# Tuning a nanobody against an arsenate reductase

The target is an arsenate reductase from Saprolegniaceae, possibly one domain of the protein: MPATLYQNPLCNKCCTAKAMLLKYNEERPDESKLDYQVFEYLHVSWTREMLEDILAKIVPGEKSPSPLVMMRKIESEFTDLGLDKLDPVADRLRLLDAMIAHPILIERPIFIVDDKAVVARPADRIFELLS

The starting binder is a 116-residue nanobody: QVQLVESGGGLVQPRGSLRLSCAASGFTDDIIFMSWYRQAPGKEREMVSTILFTGPFINYSDSVKGRFTISRDNAKNTVYLHMNSLKPEDTAVYYCNAFSTMEDPWGQGTQVTVSS

The site is mostly helical. The target's Ala19, Met20, Tyr24 and Phe127 offer nonpolar surface, alongside polar Thr16 and charged Lys13, Lys23, Glu27 and Asp124, with Pro122 and Arg28 in nearby loops. Both chains are numbered sequentially, so nanobody positions follow no antibody scheme.

At the start, the binder's Ile32 and Phe33 in CDR1 cover the target's Met20, while Leu52 and Phe57 in CDR2 join Phe33 around the target's Phe127. The binder's Ser35 and Tyr37 hydrogen-bond to Lys23, and its Thr50 and Asn59 to Glu27. In CDR3, Phe99 and Thr101 rest on the target's Ala19 and Cys15, respectively.

Every structure and binding change here comes from a prediction model, not a measurement. Each mutant is built on the best design so far, the baseline, and compared with it. Mutations are always in the binder.

## Phe57Tyr and Thr101Glu

With Phe57Tyr and Thr101Glu, predicted binding is essentially unaffected. Tyrosine keeps the aromatic ring at CDR2 position 57 and lies against the target's Tyr24 and Phe127, as phenylalanine does. In CDR3, Glu101 retains the contact with the target's Cys15 and adds a hydrogen bond to the backbone of Thr16. That bond brings no clear net gain, and the starting design remains the baseline.

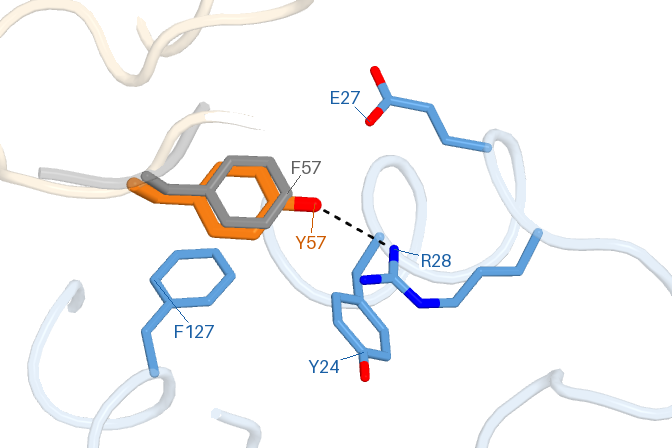
Phe57Tyr, with the old side chain in gray, the new one in orange, and the target's Tyr24, Glu27, Arg28 and Phe127 in blue. Dashes in these pictures mark polar contacts in a single prediction; the text counts only contacts that most of the models share.

## Phe57Trp and Asn59Leu

Per the model, binding after Phe57Trp and Asn59Leu moves neither up nor down to any clear degree. The larger Trp57 ring still meets the target's Tyr24 and Phe127. Leu59 cannot make asparagine's hydrogen bond to the target's Glu27 and leans against that residue instead. Either both changes are tolerated or their effects cancel. Neither is kept.

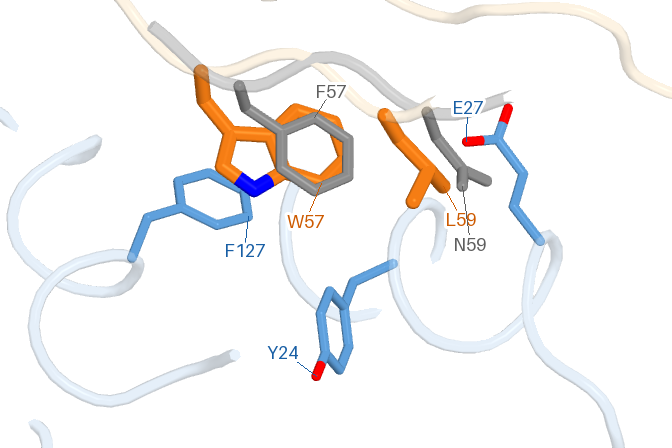
Phe57Trp and Asn59Leu beside the target's Tyr24, Glu27 and Phe127.

## Ile32Trp and Leu52Trp

With Ile32Trp and Leu52Trp, the modelled complex seems far more loosely bound. In the baseline, Ile32 sits on the target's Thr16 and Met20, and Leu52 on Asp124 and Phe127. The mutant has no reliable placement on the target, so its contacts cannot be read. Two bulky indole rings may overcrowd spaces that suit aliphatic side chains, though either could be responsible. The baseline stands.

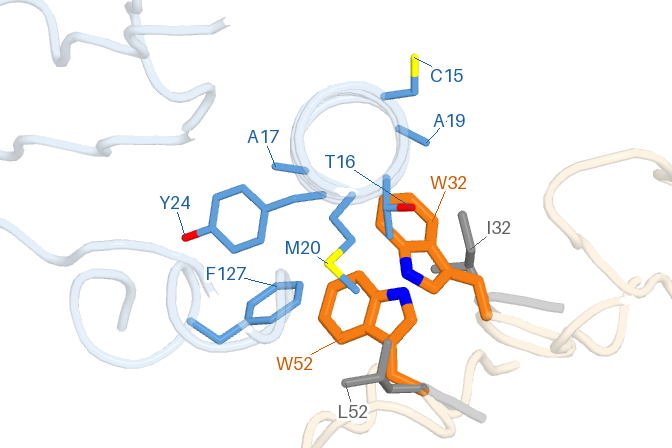
Ile32Trp and Leu52Trp overlaid on the baseline pose, near the target's Thr16, Met20 and Phe127.

## Thr54Arg and Phe57Tyr

Under Thr54Arg and Phe57Tyr, the interface is predicted to become much stronger. Thr54 in CDR2 has no consistent contact with the target, whereas the longer Arg54 just reaches the target's Asp124. Tyr57 keeps the packing against Tyr24 and Phe127.

A positive side chain near an aspartate is plausibly favorable, and Phe57Tyr gave no gain in its earlier pairing. That hints at arginine, but neither mutation is tested alone, and such a glancing contact hardly explains so large a change. Both enter the baseline.

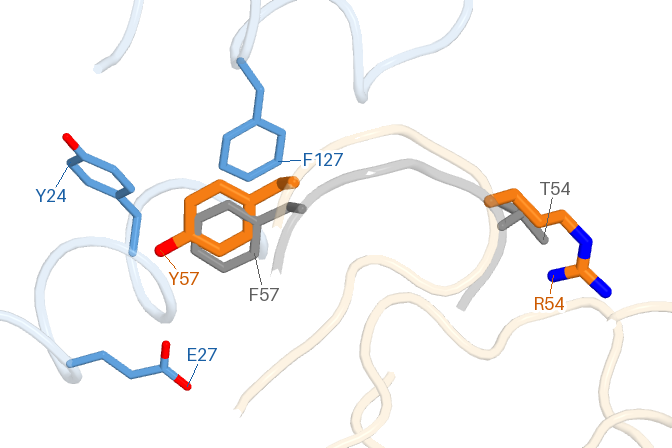
Thr54Arg and Phe57Tyr, shown with the target's Tyr24, Glu27 and Phe127.

## Tyr57Glu and Asn59His

Predicted binding under Tyr57Glu and Asn59His is severely impaired, and the model cannot settle on a docked arrangement. Glutamate removes the ring that meets the target's Tyr24 and Phe127 and brings negative charge near the target's Glu27, both plausible costs. Histidine may also disturb the hydrogen bond that Asn59 makes to Glu27. Both mutations are dropped.

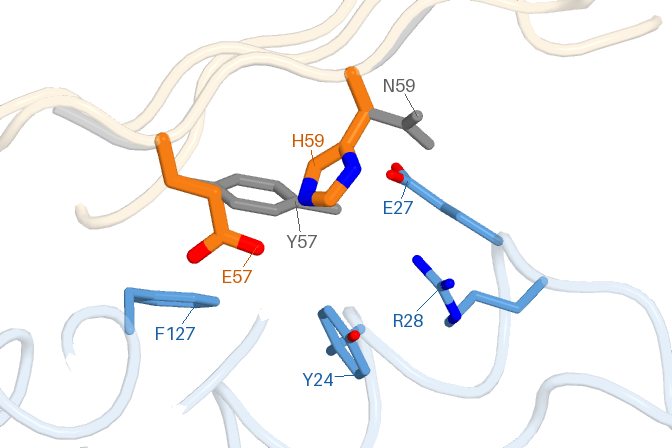
Tyr57Glu and Asn59His overlaid on the baseline pose, with the target's Tyr24, Glu27, Arg28 and Phe127.

## Ile32Leu and Arg54Pro

The computed change for Ile32Leu and Arg54Pro is a decrease in binding. Leu32 keeps isoleucine's contact with the target's Thr16 but loses Met20, and Pro54 no longer reaches Asp124. Proline removes the positive charge and restricts the backbone, which might reshape CDR2. Either mutation could contribute, and the baseline is unchanged.

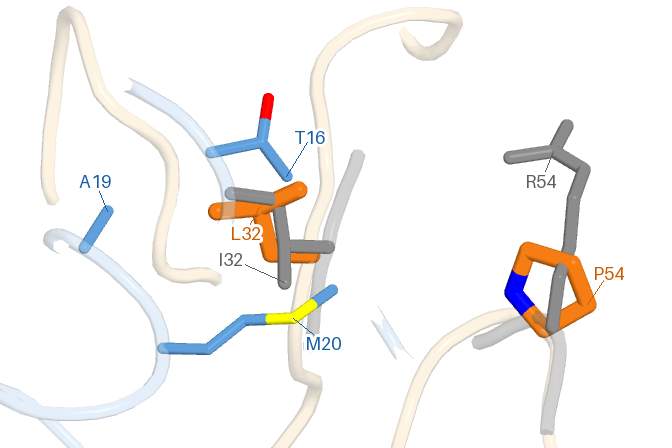
Ile32Leu and Arg54Pro, with the target's Thr16, Ala19 and Met20.

## Phe33Asp and Phe99Leu

With Phe33Asp and Phe99Leu, predicted binding suffers badly. The baseline's Phe33 spans the target's Met20, Lys23 and Phe127, while Phe99 covers Ala19 and Lys23. The mutant yields no trustworthy pose. Aspartate puts a small charged group on a largely greasy patch, and leucine offers less flat surface than phenylalanine, so the pair probably strips out central packing. Neither is retained.

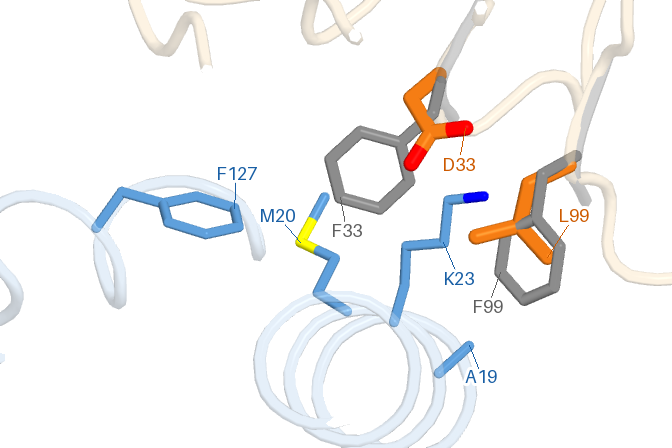
Phe33Asp and Phe99Leu overlaid on the baseline pose, with the target's Ala19, Met20, Lys23 and Phe127.

## Thr50Tyr and Tyr57Val

Per the model, binding after Thr50Tyr and Tyr57Val moves sharply downward, leaving the binder's position uncertain. The small Thr50 in CDR2 both touches and hydrogen-bonds to the target's Glu27, and a tyrosine may not fit there. Valine is hydrophobic but probably too short to replace the ring against the target's Tyr24 and Phe127. The baseline holds.

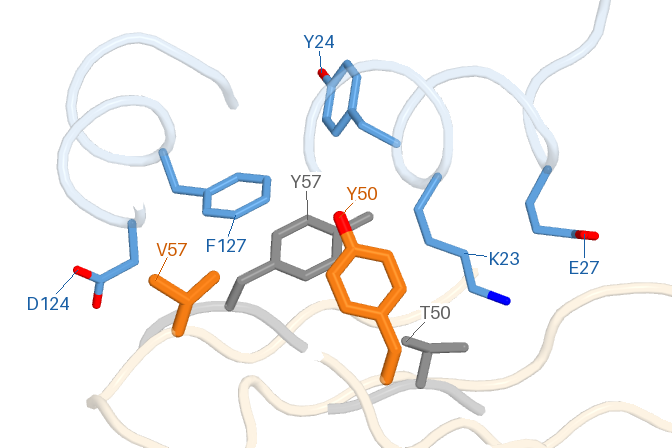
Thr50Tyr and Tyr57Val, with the target's Lys23, Tyr24, Glu27, Asp124 and Phe127.

## Phe33Tyr and Leu52Lys

With Phe33Tyr and Leu52Lys, the predicted complex seems much more loosely bound, and no dependable pose emerges. Both original side chains touch the target's Phe127, with Phe33 also on Met20 and Lys23, and Leu52 on Asp124. Lysine might in principle pair with that aspartate, but it and tyrosine's hydroxyl both bring polar groups into a nonpolar cluster. Shedding their water may be too costly. Both are discarded.

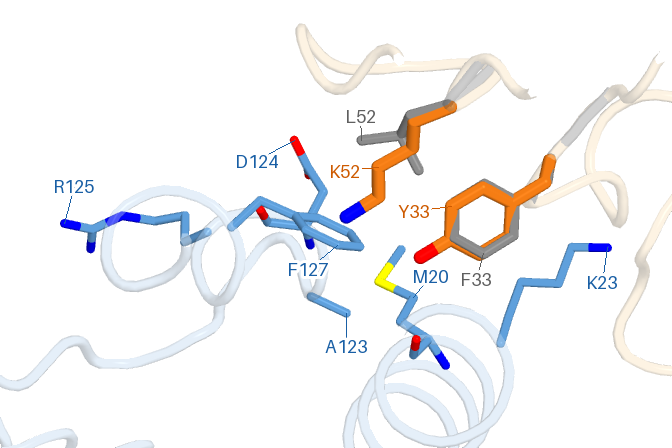
Phe33Tyr and Leu52Lys overlaid on the baseline pose, near the target's Met20, Lys23, Asp124 and Phe127.

## Leu52Ser and Arg54His

Under Leu52Ser and Arg54His, the modelled interface becomes weaker. Ser52 gives up leucine's contacts with the target's Asp124 and Phe127. His54 grazes Asp124 as arginine does, but is usually uncharged. New hydrogen bonds appear from the binder's Gly55 backbone to Asp124 and from Tyr57 to the target's Glu27, yet they apparently cannot make up for the lost packing or charge. The baseline stays.

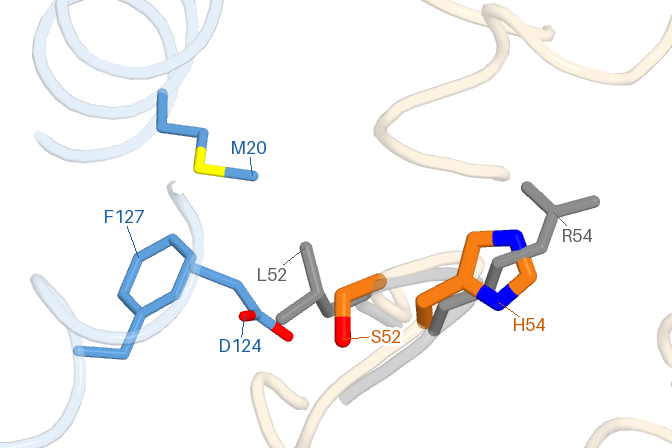
Leu52Ser and Arg54His beside the target's Met20, Asp124 and Phe127.

## Tyr57Trp and Asn59Tyr

Binding under Tyr57Trp and Asn59Tyr is predicted to be impaired. Trp57 keeps the target's Tyr24 and Phe127 and adds a hydrogen bond to the backbone of Ser131. Tyr59 trades the hydrogen bond to Glu27 for packing against the target's Arg28. The earlier mutant with Trp57 and Leu59 lost that bond without a net penalty, so its absence is an incomplete explanation. Two large neighboring rings may fit less well, or tyrosine may simply suit position 57 better. Neither mutation is kept.

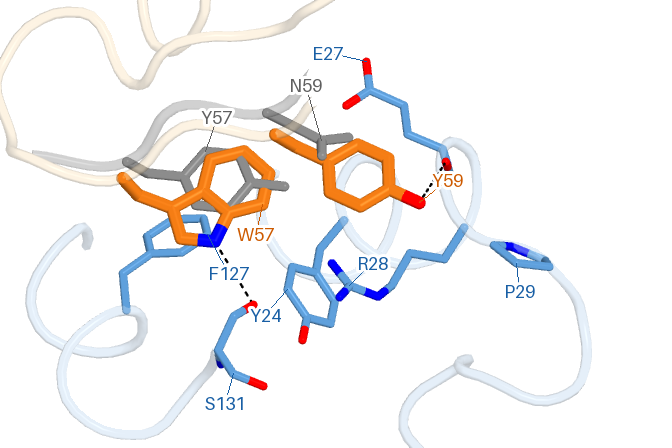
Tyr57Trp and Asn59Tyr among the target's Tyr24, Glu27, Arg28, Phe127 and Ser131.

## Phe99Trp and Thr101Glu

The computed change for Phe99Trp and Thr101Glu is a large decrease in binding, with no credible docking. In the baseline, these CDR3 positions lie on the target's Ala19 and Lys23, and on Cys15, respectively. Glu101 was accommodated earlier, so suspicion falls on tryptophan being too bulky against this helix, although the pairing leaves that unproven. The baseline is unchanged.

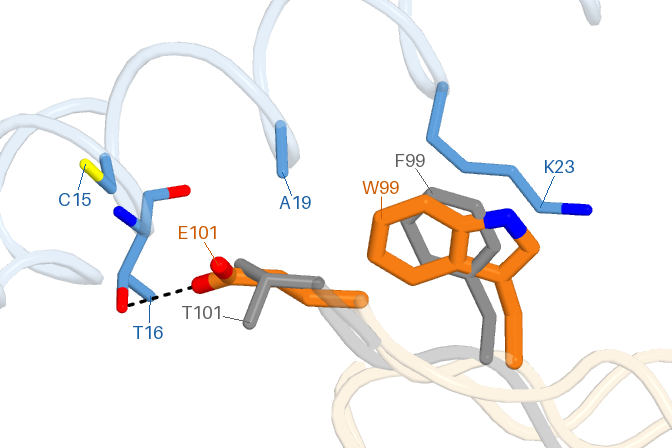
Phe99Trp and Thr101Glu, with the target's Cys15, Thr16, Ala19 and Lys23.

## Ile32Leu and Thr101Glu

With Ile32Leu and Thr101Glu, predicted binding improves. This time Leu32 preserves isoleucine's contacts with both Thr16 and Met20 on the target. Glu101 still touches Cys15, and also packs against and hydrogen-bonds to Thr16, plausibly thanks to its longer reach.

Each mutation has already appeared in a mutant that fared worse, a reminder that a pair's outcome is no verdict on either member. Both join the baseline and share the credit.

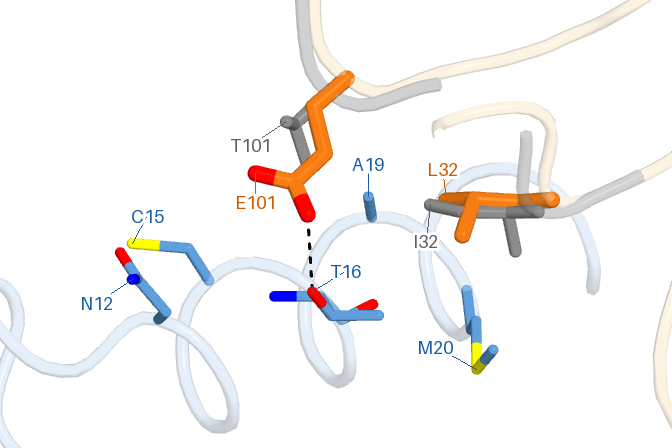
Ile32Leu and Thr101Glu near the target's Cys15, Thr16, Ala19 and Met20.

## Arg54Ser and Tyr57Phe

Per the model, binding after Arg54Ser and Tyr57Phe moves steeply downward, and the pose becomes unreliable. Serine removes the charge and reach that take Arg54 toward the target's Asp124. Phenylalanine keeps a ring for Tyr24 and Phe127 but lacks the hydroxyl. This nearly reverses the earlier Thr54Arg and Phe57Tyr step, supporting that pair's value, though the baseline's contacts do not explain the size of the drop. Arg54 and Tyr57 stay.

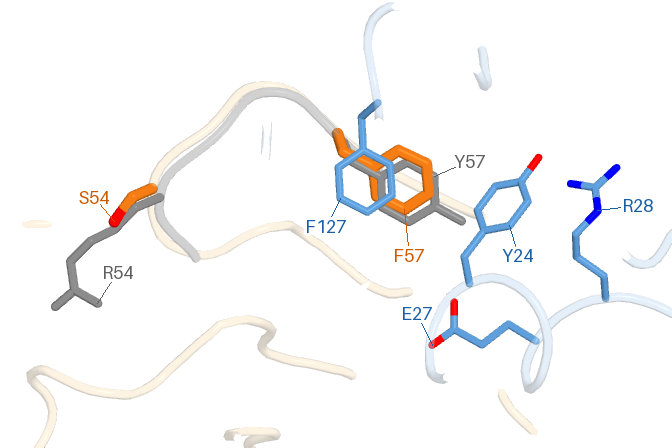
Arg54Ser and Tyr57Phe, with the target's Tyr24, Glu27, Arg28 and Phe127.

## Glu103Thr and Asp104Ser

With Glu103Thr and Asp104Ser, the modelled complex seems more tightly bound. Neither CDR3 position makes lasting contact with the target before or after, and the binder's framework Tyr37 even loses its hydrogen bond to the target's Lys23. The contacts therefore do not explain the gain. Removing two negative charges might alter the loop's shape or ease long-range repulsion from acidic target residues. Both mutations are carried forward.

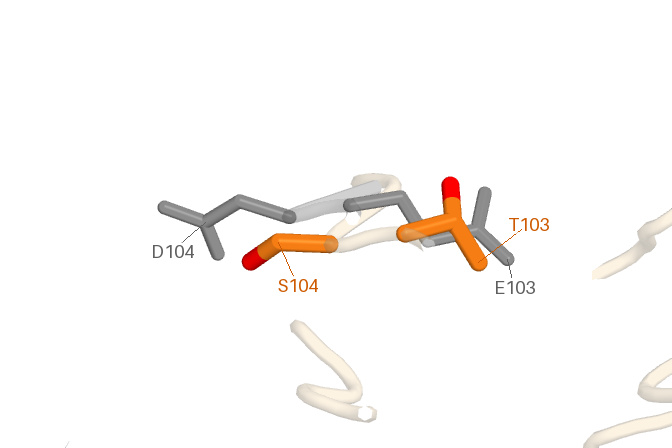
Glu103Thr and Asp104Ser, with the old binder overlaid on the new pose and no target residue close enough to draw.

## Phe33Val and Tyr57Glu

Under Phe33Val and Tyr57Glu, the interface is predicted to become far weaker, with no well-defined pose. The pair removes both rings that flank the target's Phe127. Valine is probably too small to span Met20, Lys23 and Phe127 as Phe33 does, and glutamate is a poor chemical match for Tyr24 and Phe127. The baseline stands.

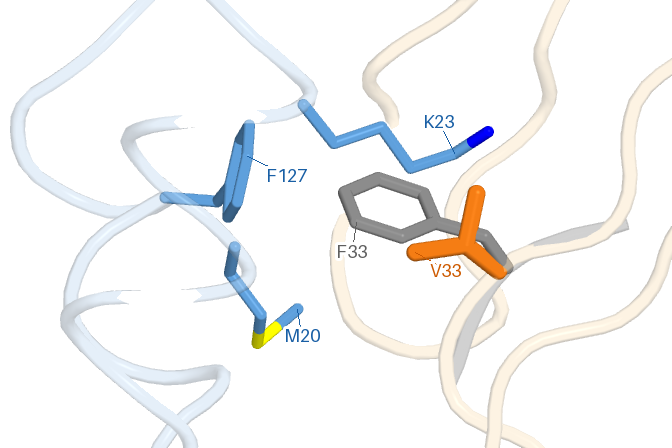
Phe33Val overlaid on the baseline pose, with the target's Met20, Lys23 and Phe127.

## What this target wants from a binder

The best design carries Ile32Leu, Thr54Arg, Phe57Tyr, Thr101Glu, Glu103Thr and Asp104Ser. Its interface is modelled with confidence, and it is predicted to bind far better than the start.

Its sequence is: QVQLVESGGGLVQPRGSLRLSCAASGFTDDILFMSWYRQAPGKEREMVSTILFRGPYINYSDSVKGRFTISRDNAKNTVYLHMNSLKPEDTAVYYCNAFSEMTSPWGQGTQVTVSS

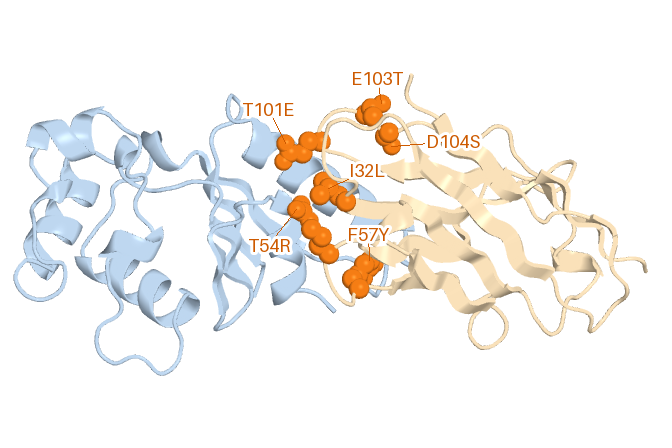
The final complex, with the target in pale blue, the binder in pale orange, and side chains that differ from the start as orange spheres.

The predictions favor a hydrophobic core over the target's Ala19, Met20, Tyr24 and Phe127. The binder supplies it with phenylalanines at 33 and 99, medium-sized aliphatic side chains at 32 and 52, and an aromatic ring at 57, tyrosine in the best design.

Around that core, they favor complementary charges and compact polar groups. In the final model, the binder's Arg54 forms a salt bridge with the target's Asp124, and Glu101 forms one with Lys13. The binder's Ser35 hydrogen-bonds to Lys23, while Tyr37, Thr50 and Asn59 hydrogen-bond to Glu27, Asn59 through that residue's backbone. Neutral residues at binder positions 103 and 104 are favored together, for reasons that remain unclear.

Since every mutation was tested with a partner, the cautions are inferences. The predictions argue against tryptophan at 32, 52 or 99, a bulky ring at 50, small or polar replacements at 33 and 52, and losing the ring at 57 or the arginine at 54. They favor keeping the core nonpolar and snug, with matching charges at its rim.